# Substitutions in a nanobody designed against ribonuclease P protein component 2

Target, from a Candidatus Bathyarchaeota archaeon: MCDKEGGGLPRRVRRRYIAVKIDSNQAIKKEEVFYAIWDSILKMFGEYGASQTDLRLIDYDSENRQAILRCSHDALPLVKASIPCVTRIGGGAAAIHIQLVSGTLNSLRRKLTKQTKKSNSAMPR

Starting nanobody: ELQLVESGGGLVQAGGSLTVSCAASGFLFRLYLMGWSRQAPGKERELVAYIFPQDITSYEDTVKGRFTISRDNAKNTLYLQMNSLKPEDTAMYYCARVDIYNRKLLYWGQGTQVTVSG

Structure prediction before any mutation:
């Protein structure tokens, strides 16, 4: 099957933004975070599933071990299912935790700021 | 059936430029982490550049600013543009599928020789 829609121009896709926190004993580079998630998607959902995601790494804060990912709306369930399955990043043991999902980057960042201020007094672990 | 075929190597003078390329087949090229490694005589193979799906790139410090990795997913082709070449860049250059978990190559081609004189 060929994806030659709309005279060759890319079709716009609804986007979703996912904030994640990375747990690891080692320093982690942004490309290692991206690849760990991408490889998990490939392993769980194959090449067809991975090709649907339009997964991108938008931001990585190495000091706070936080990343922001973007994917297509329709692939959000696949991406969300794959992230908890990551057990290694860059050869070391690691875990990736979904913090928030949002339809816009600005809304996501605003919610992250509010969540950080409330986190230890309001949320059980 | 997975094949990686490098080309474009040759002799070039120090300070010159050269682009090597790699034709890939037998897998969905755009979905995988690809890279260039090199091996000089008597030395261990080193990964010098790699490119992720969605075109995130990374470079070894000794080539950063001089080398550019890119890919053309429509042609299943990986490229390495090498500028400001030095004699120490002389090596066999290999196109590879990379496992960054273990920082090693999964598959690689036969290589293309780059020789920098002067």
């Amino acid at each position: 099957m060929c994806d030659k829609e709309g005279g060759g121009l890319p079709r716009r896709v609804r986007r979703r933004y996912i904030a994640v926190k990375i747990d690891s004993n080692q320093a982690i580079k942004k490309e290692e975070v991206f690849y760990a998630i991408w490889d998990s998607i490939l392993k769980m959902f194959g090449e067809y599933g991975a090709s649907q995601t339009d997964l991108r790494l938008i931001d990585y804060d190495s000091e706070n071990r936080q990343a922001i990912l973007r994917c297509s709306h329709d692939a959000l369930p696949l991406v969300k299912a794959s992230i908890p399955c990551v057990t290694r990043i860059g050869g070391g043991a690691a875990a990736i935790h979904i913090q928030l999902v949002s339809g816009t980057l600005n809304s996501l960042r605003r919610k992250l700021t509010k969540q950080t201020k409330k986190s230890n007094s309001a949320m059980p672990r | 059936e997975l094949q990686l075929v490098e080309s474009g190597g040759g002799l070039v003078q120090a300070g010159g430029s050269l682009t090597v390329s790699c034709a890939a087949s037998g897998f969905l090229f755009r979905l995988y982490l690809m890279g260039w490694s090199r091996q000089a005589p008597g030395k261990e193979r080193e990964l010098v550049a790699y490119i992720f799906p969605q075109d995130i790139t990374s470079y070894e410090d000794t080539v950063k600013g001089r080398f550019t990795i890119s890919r053309d997913n429509a042609k299943n082709t990986l490229y390495l543009q090498m500028n400001s070449l030095k004699p120490e860049d002389t090596a066999m250059y290999y196109c590879a599928r990379v496992d960054i978990y273990n920082r090693k190559l999964l598959y690689w081609g036969q290589g293309t020789q780059v020789t920098v004189s002067g």

The site is largely helical. Target aromatics F34, Y35 and W38 lie among charged residues, including E31, E32, D39, K43 and E47, near a loop spanning R88 to G91. The starting binder approaches W38 and E47 with CDR1, E31 and F34 with CDR2, and Y35 and its neighbours with CDR3. Numbering is sequential along each chain and follows no antibody scheme.

All structures and outcomes here are computed predictions, unverified by experiment. Each variant is made from, and compared with, the best design so far, called the template.

## 1. L31->D

The L31->D variant is predicted to be a worse binder than the template. In CDR1, L31 rests against target W38, E47 and S51, and its backbone hydrogen-bonds to W38. The variant cannot be placed reliably on the target. Aspartate plausibly gives up nonpolar contact while bringing a negative charge near E47.

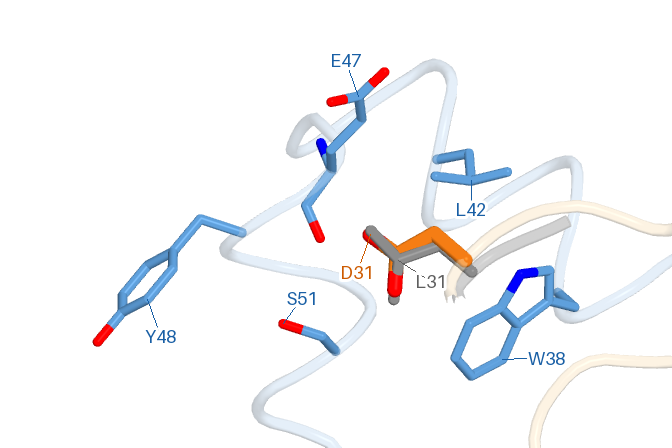
Binder L31->D, with the old side chain in gray, the new one in orange, and target residues including W38, E47 and S51 in blue. Throughout, dashed lines are the polar contacts of just the one model drawn; a bond that most other predictions lack is treated as absent in the text.

## 2. L33->V, S58->N and R103->H

With L33->V, S58->N and R103->H, predicted binding weakens. In the template, L33 of CDR1 touches target Y35, and S58 of CDR2 hydrogen-bonds to target E31. R103 of CDR3 forms a salt bridge with target E32, although it also lies near the like-charged K29. The variant has no dependable modelled complex, and no single substitution can be blamed.

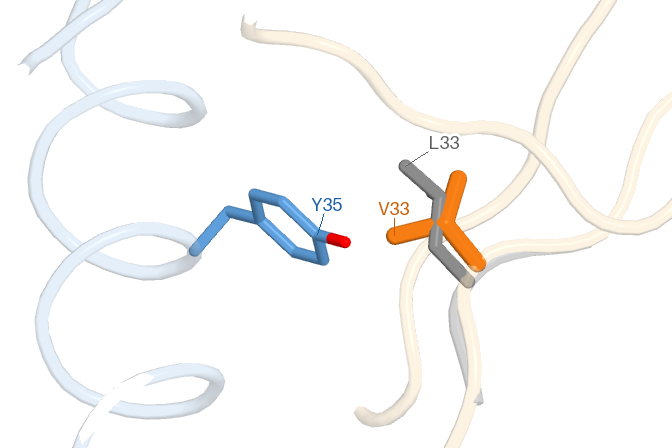
Binder L33->V beside target Y35.

## 3. I56->V

In the I56->V variant, the binder's modelled hold on the target is about unchanged. I56 of CDR2 lies against target F34, whereas the shorter valine only grazes target E31. This particular contact with F34 therefore seems to contribute little. The template keeps isoleucine.

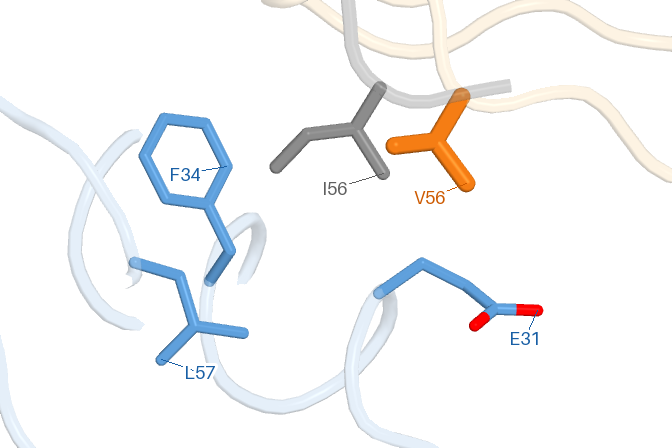
Binder I56->V with target E31, F34 and L57.

## 4. Y32->T

If the binder carries Y32->T, it is expected to bind less strongly. Y32 of CDR1 both leans on target E47 and hydrogen-bonds to it. Threonine retains a hydroxyl but is probably too short to do the same, although the variant's placement is too uncertain to confirm this.

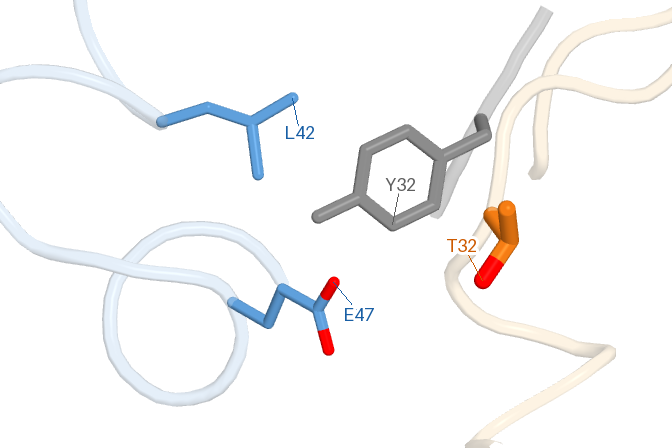
Binder Y32->T near target L42 and E47.

## 5. I100->Y

The computed consequence of I100->Y for complex formation is a gain. I100 of CDR3 contacts target Y35. Tyrosine preserves that contact and also reaches target E32, lying against it and forming a hydrogen bond. Elsewhere, binder I56 gains contact with target E31. A ring tipped with a hydroxyl appears well suited to neighbouring aromatic and acidic residues. This variant becomes the template.

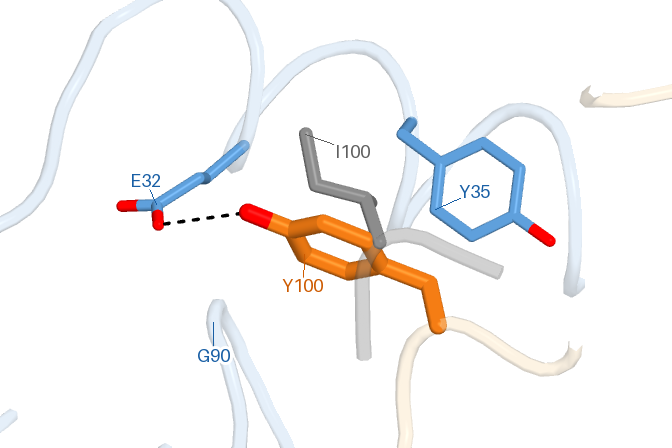
Binder I100->Y with target E32, Y35 and G90.

## 6. R30->T, Y32->L and P53->L

The predicted outcome of R30->T, Y32->L and P53->L is a loss of target engagement. In the template's CDR1, R30 only brushes target S51, while Y32 hydrogen-bonds to target E47. P53 of CDR2 sits against target W38. The variant adopts no clear binding arrangement. Leucine cannot supply tyrosine's side-chain hydrogen bond, which is consistent with variant 4, but the three effects are not separated.

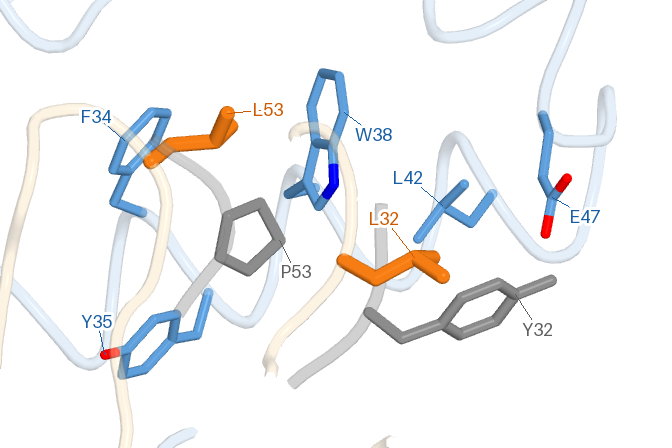
Binder P53->L and Y32->L with target F34, Y35, W38, L42 and E47.

## 7. L28->F

The L28->F variant is modelled as a better binder than the template. Both side chains at this CDR1 position lie against target E47, so the contacts do not explain the gain. The broader ring may cover the glutamate's methylene groups more fully. F28 is carried forward with Y100.

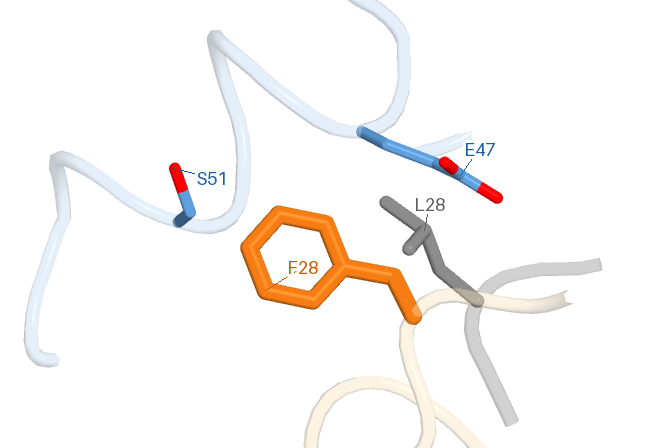
Binder L28->F near target E47 and S51.

## 8. Q54->N, D55->G and Y101->H

With Q54->N, D55->G and Y101->H, predicted binding weakens sharply. In the template, Q54 of CDR2 touches target F34, R56 and L57 and hydrogen-bonds to the L57 backbone. Binder D55 has no persistent partner on the target, and Y101 of CDR3 meets target Y35. No reliable complex emerges for the variant. A shorter amide, a more flexible CDR2 and a smaller ring could each contribute.

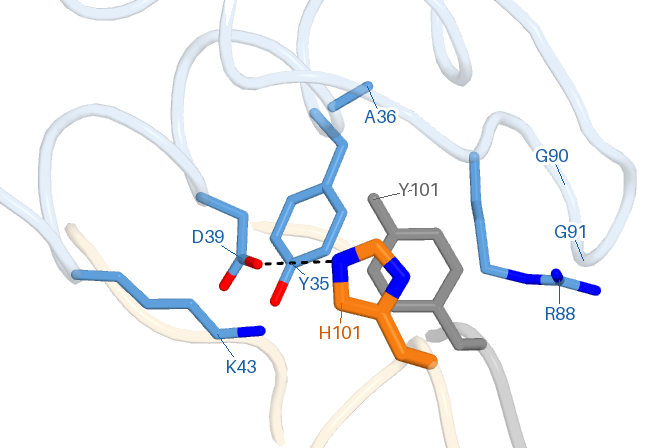
Binder Y101->H amid target residues including Y35, D39, R88 and G90.

## 9. L31->F

In the L31->F variant, the binder's modelled hold on the target is weaker. Phenylalanine keeps leucine's contacts with target W38, E47 and S51, including the backbone hydrogen bond to W38. However, neighbouring binder Y32 no longer nestles against target L42 and E47. In this template, the larger ring may disturb its neighbour, and L31 stays.

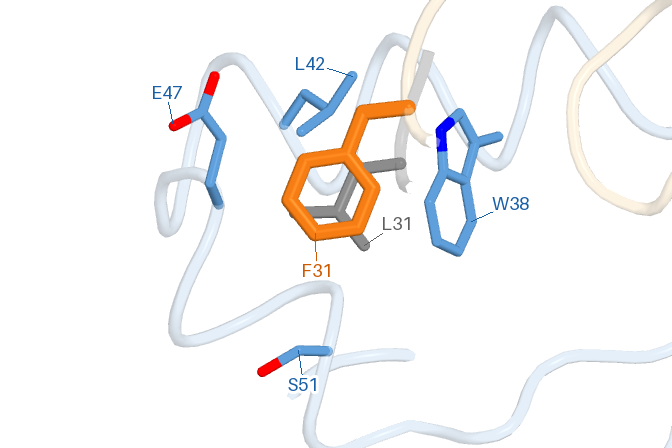
Binder L31->F with target W38, L42, E47 and S51.

## 10. F28->T, L31->F and Y101->N

If the binder carries F28->T, L31->F and Y101->N, it is expected to bind more strongly. In CDR1, T28 replaces the ring's contact with target E47 by side-chain and backbone hydrogen bonds, and F31 adds contact with target L42.

In CDR3, N101 still touches target Y35 but also engages the target loop. Its backbone hydrogen-bonds to R88 and to the G91 backbone, and its side chain to the G90 backbone. Glycine leaves the main chain accessible, which may suit a small amide.

Binder Y100 and R103 also reach target G90, and binder P53 meets target Y35, while binder Q54 loses target R56. All three substitutions enter the template, and none can be credited alone. Since L31->F is unfavorable by itself in variant 9, its effect seems to depend on context.

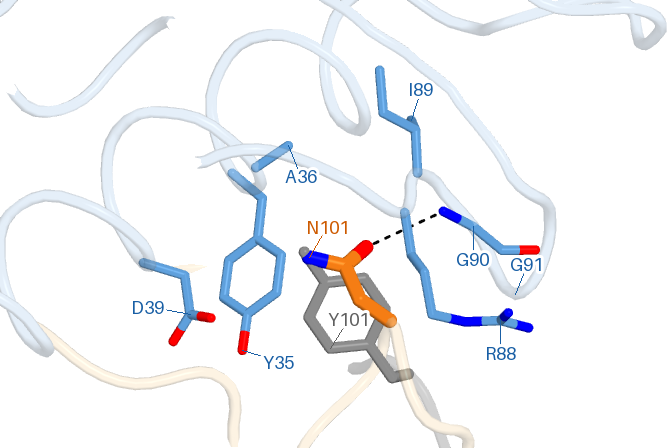
Binder Y101->N with target Y35 and loop residues R88 to G91.

## 11. N101->H

For N101->H, the computed effect on complex formation is a loss. Histidine hydrogen-bonds to target D39 but gives up asparagine's contacts with target Y35, R88, G90 and G91. Binder R103 also loses its bond to target G90, and binder F31 its contact with target L42. The new bond to the helix apparently cannot replace the network on the loop.

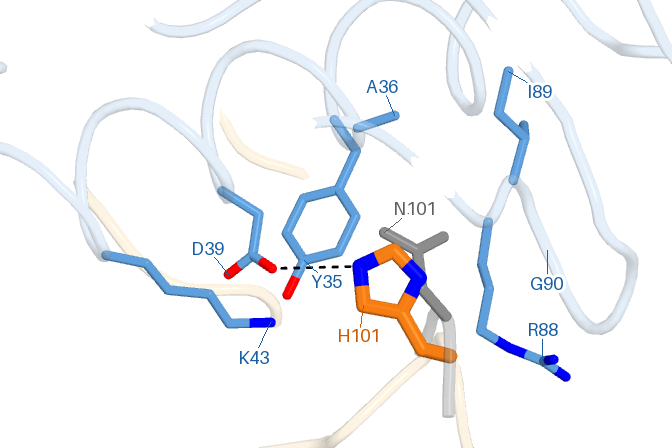
Binder N101->H among target residues including Y35, D39, R88 and G90.

## 12. D99->R

The predicted outcome of D99->R is a large loss of target engagement. D99 of CDR3 forms a salt bridge with target K43, despite lying near the like-charged target D39. Arginine finds no lasting partner, and the binder shifts. Binder F31 loses target L42, and binder N101 loses target Y35 and its hydrogen bond to R88, although binder Y100 gains a bond to the target E32 backbone. Pairing with K43 probably matters more than relieving repulsion from D39.

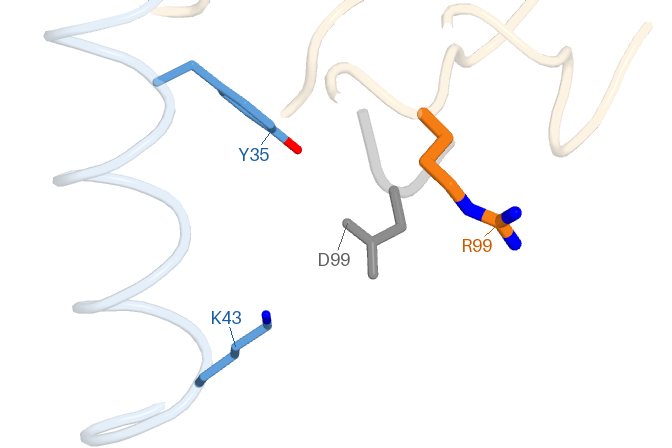
Binder D99->R near target Y35 and K43.

## 13. I56->T

The I56->T variant is predicted to be a better binder than the template. Both residues touch target E31, and the only other change is that binder N101 loses contact with target Y35, so the contacts offer no clear explanation. Similarly sized valine is neutral in the starting design, which suggests that polarity beside the glutamate helps more than shortening alone. T56 is carried forward.

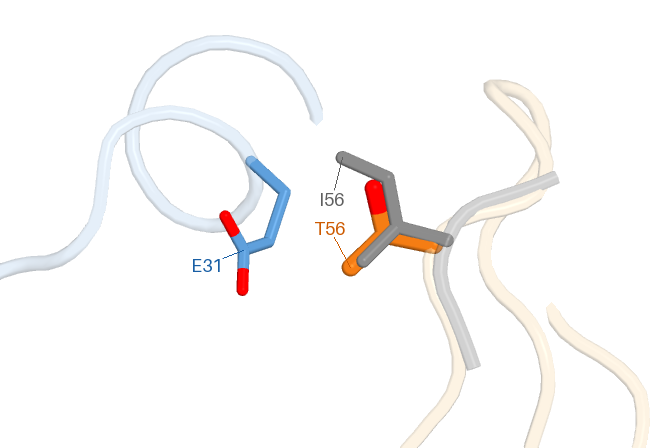
Binder I56->T beside target E31.

## 14. Q54->N

With Q54->N, predicted binding weakens. Q54 of CDR2 rests on target F34, whereas asparagine, one methylene shorter, merely skims target E31. Binder N101 regains target Y35, but this does not compensate. Because the amide is retained, lost reach is the likely cause.

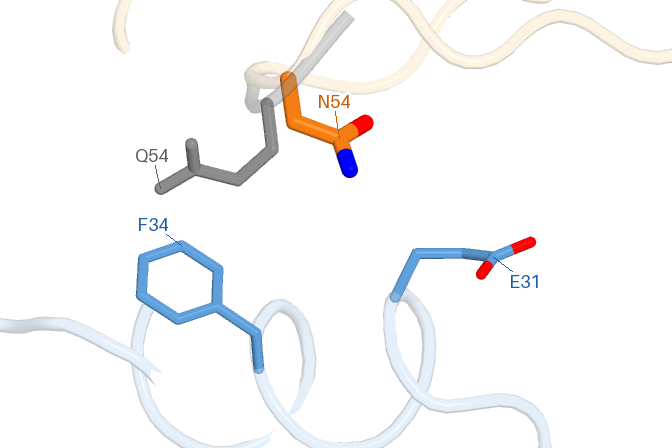
Binder Q54->N with target E31 and F34.

## 15. F31->L

In the F31->L variant, the binder's modelled hold on the target is far weaker. Leucine keeps contact with target W38, L42 and E47 but loses S51, while binder N101 regains target Y35. These modest changes do not readily explain so large a loss. The preference is opposite to that in variant 9, suggesting that phenylalanine's advantage depends on one or more of binder T28, T56 and N101. The template keeps F31.

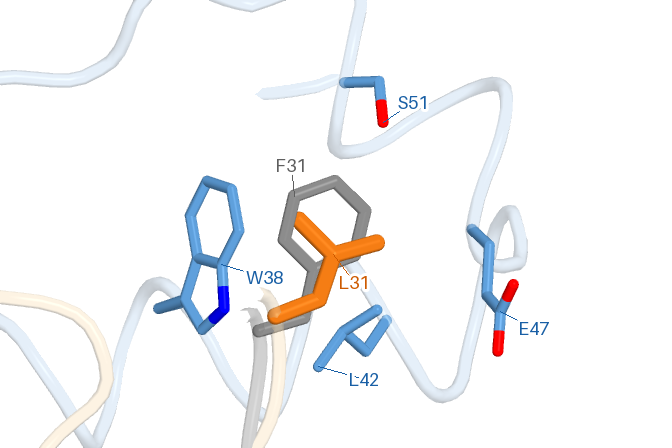
Binder F31->L with target W38, L42, E47 and S51.

## Final design and target preferences

The best design is variant 13: ELQLVESGGGLVQAGGSLTVSCAASGFTFRFYLMGWSRQAPGKERELVAYIFPQDTTSYEDTVKGRFTISRDNAKNTLYLQMNSLKPEDTAMYYCARVDYNNRKLLYWGQGTQVTVSG

It carries L28->T, L31->F, I56->T, I100->Y and Y101->N. It is predicted to bind far better than the starting nanobody, and its interface is modelled with confidence.

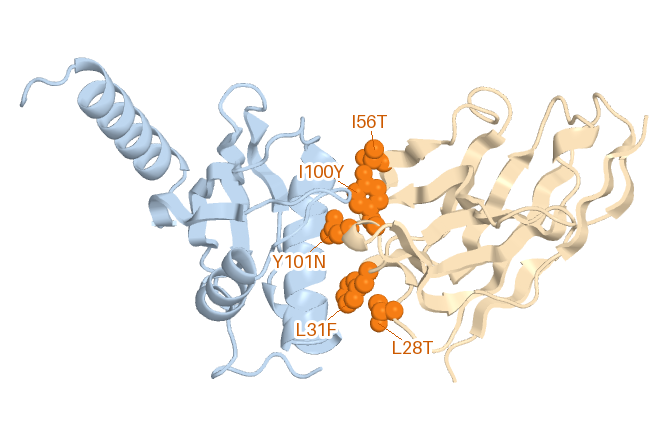
The whole final complex, with the target in pale blue, the binder in pale orange and side chains that differ from the start as orange spheres.

In CDR1, the predictions favor hydrogen-bond donors facing target E47, supplied by binder Y32 and T28, although threonine is never tested alone at position 28. Binder position 31 suits a hydrophobic side chain against target W38 and L42, with phenylalanine preferred in the final context. In CDR2, they favor glutamine at 54, long enough to reach target F34, and a small polar threonine at 56 beside target E31. Binder L33, F52 and P53 surround target Y35, but their individual contributions are untested.

In CDR3, the predictions favor aspartate at 99 for target K43, tyrosine at 100 spanning target E32 and Y35, and asparagine at 101 bonding to the target loop. They disfavor aspartate at binder position 31, charge reversal at 99, shorter side chains at 32 or 54, and histidine at 101.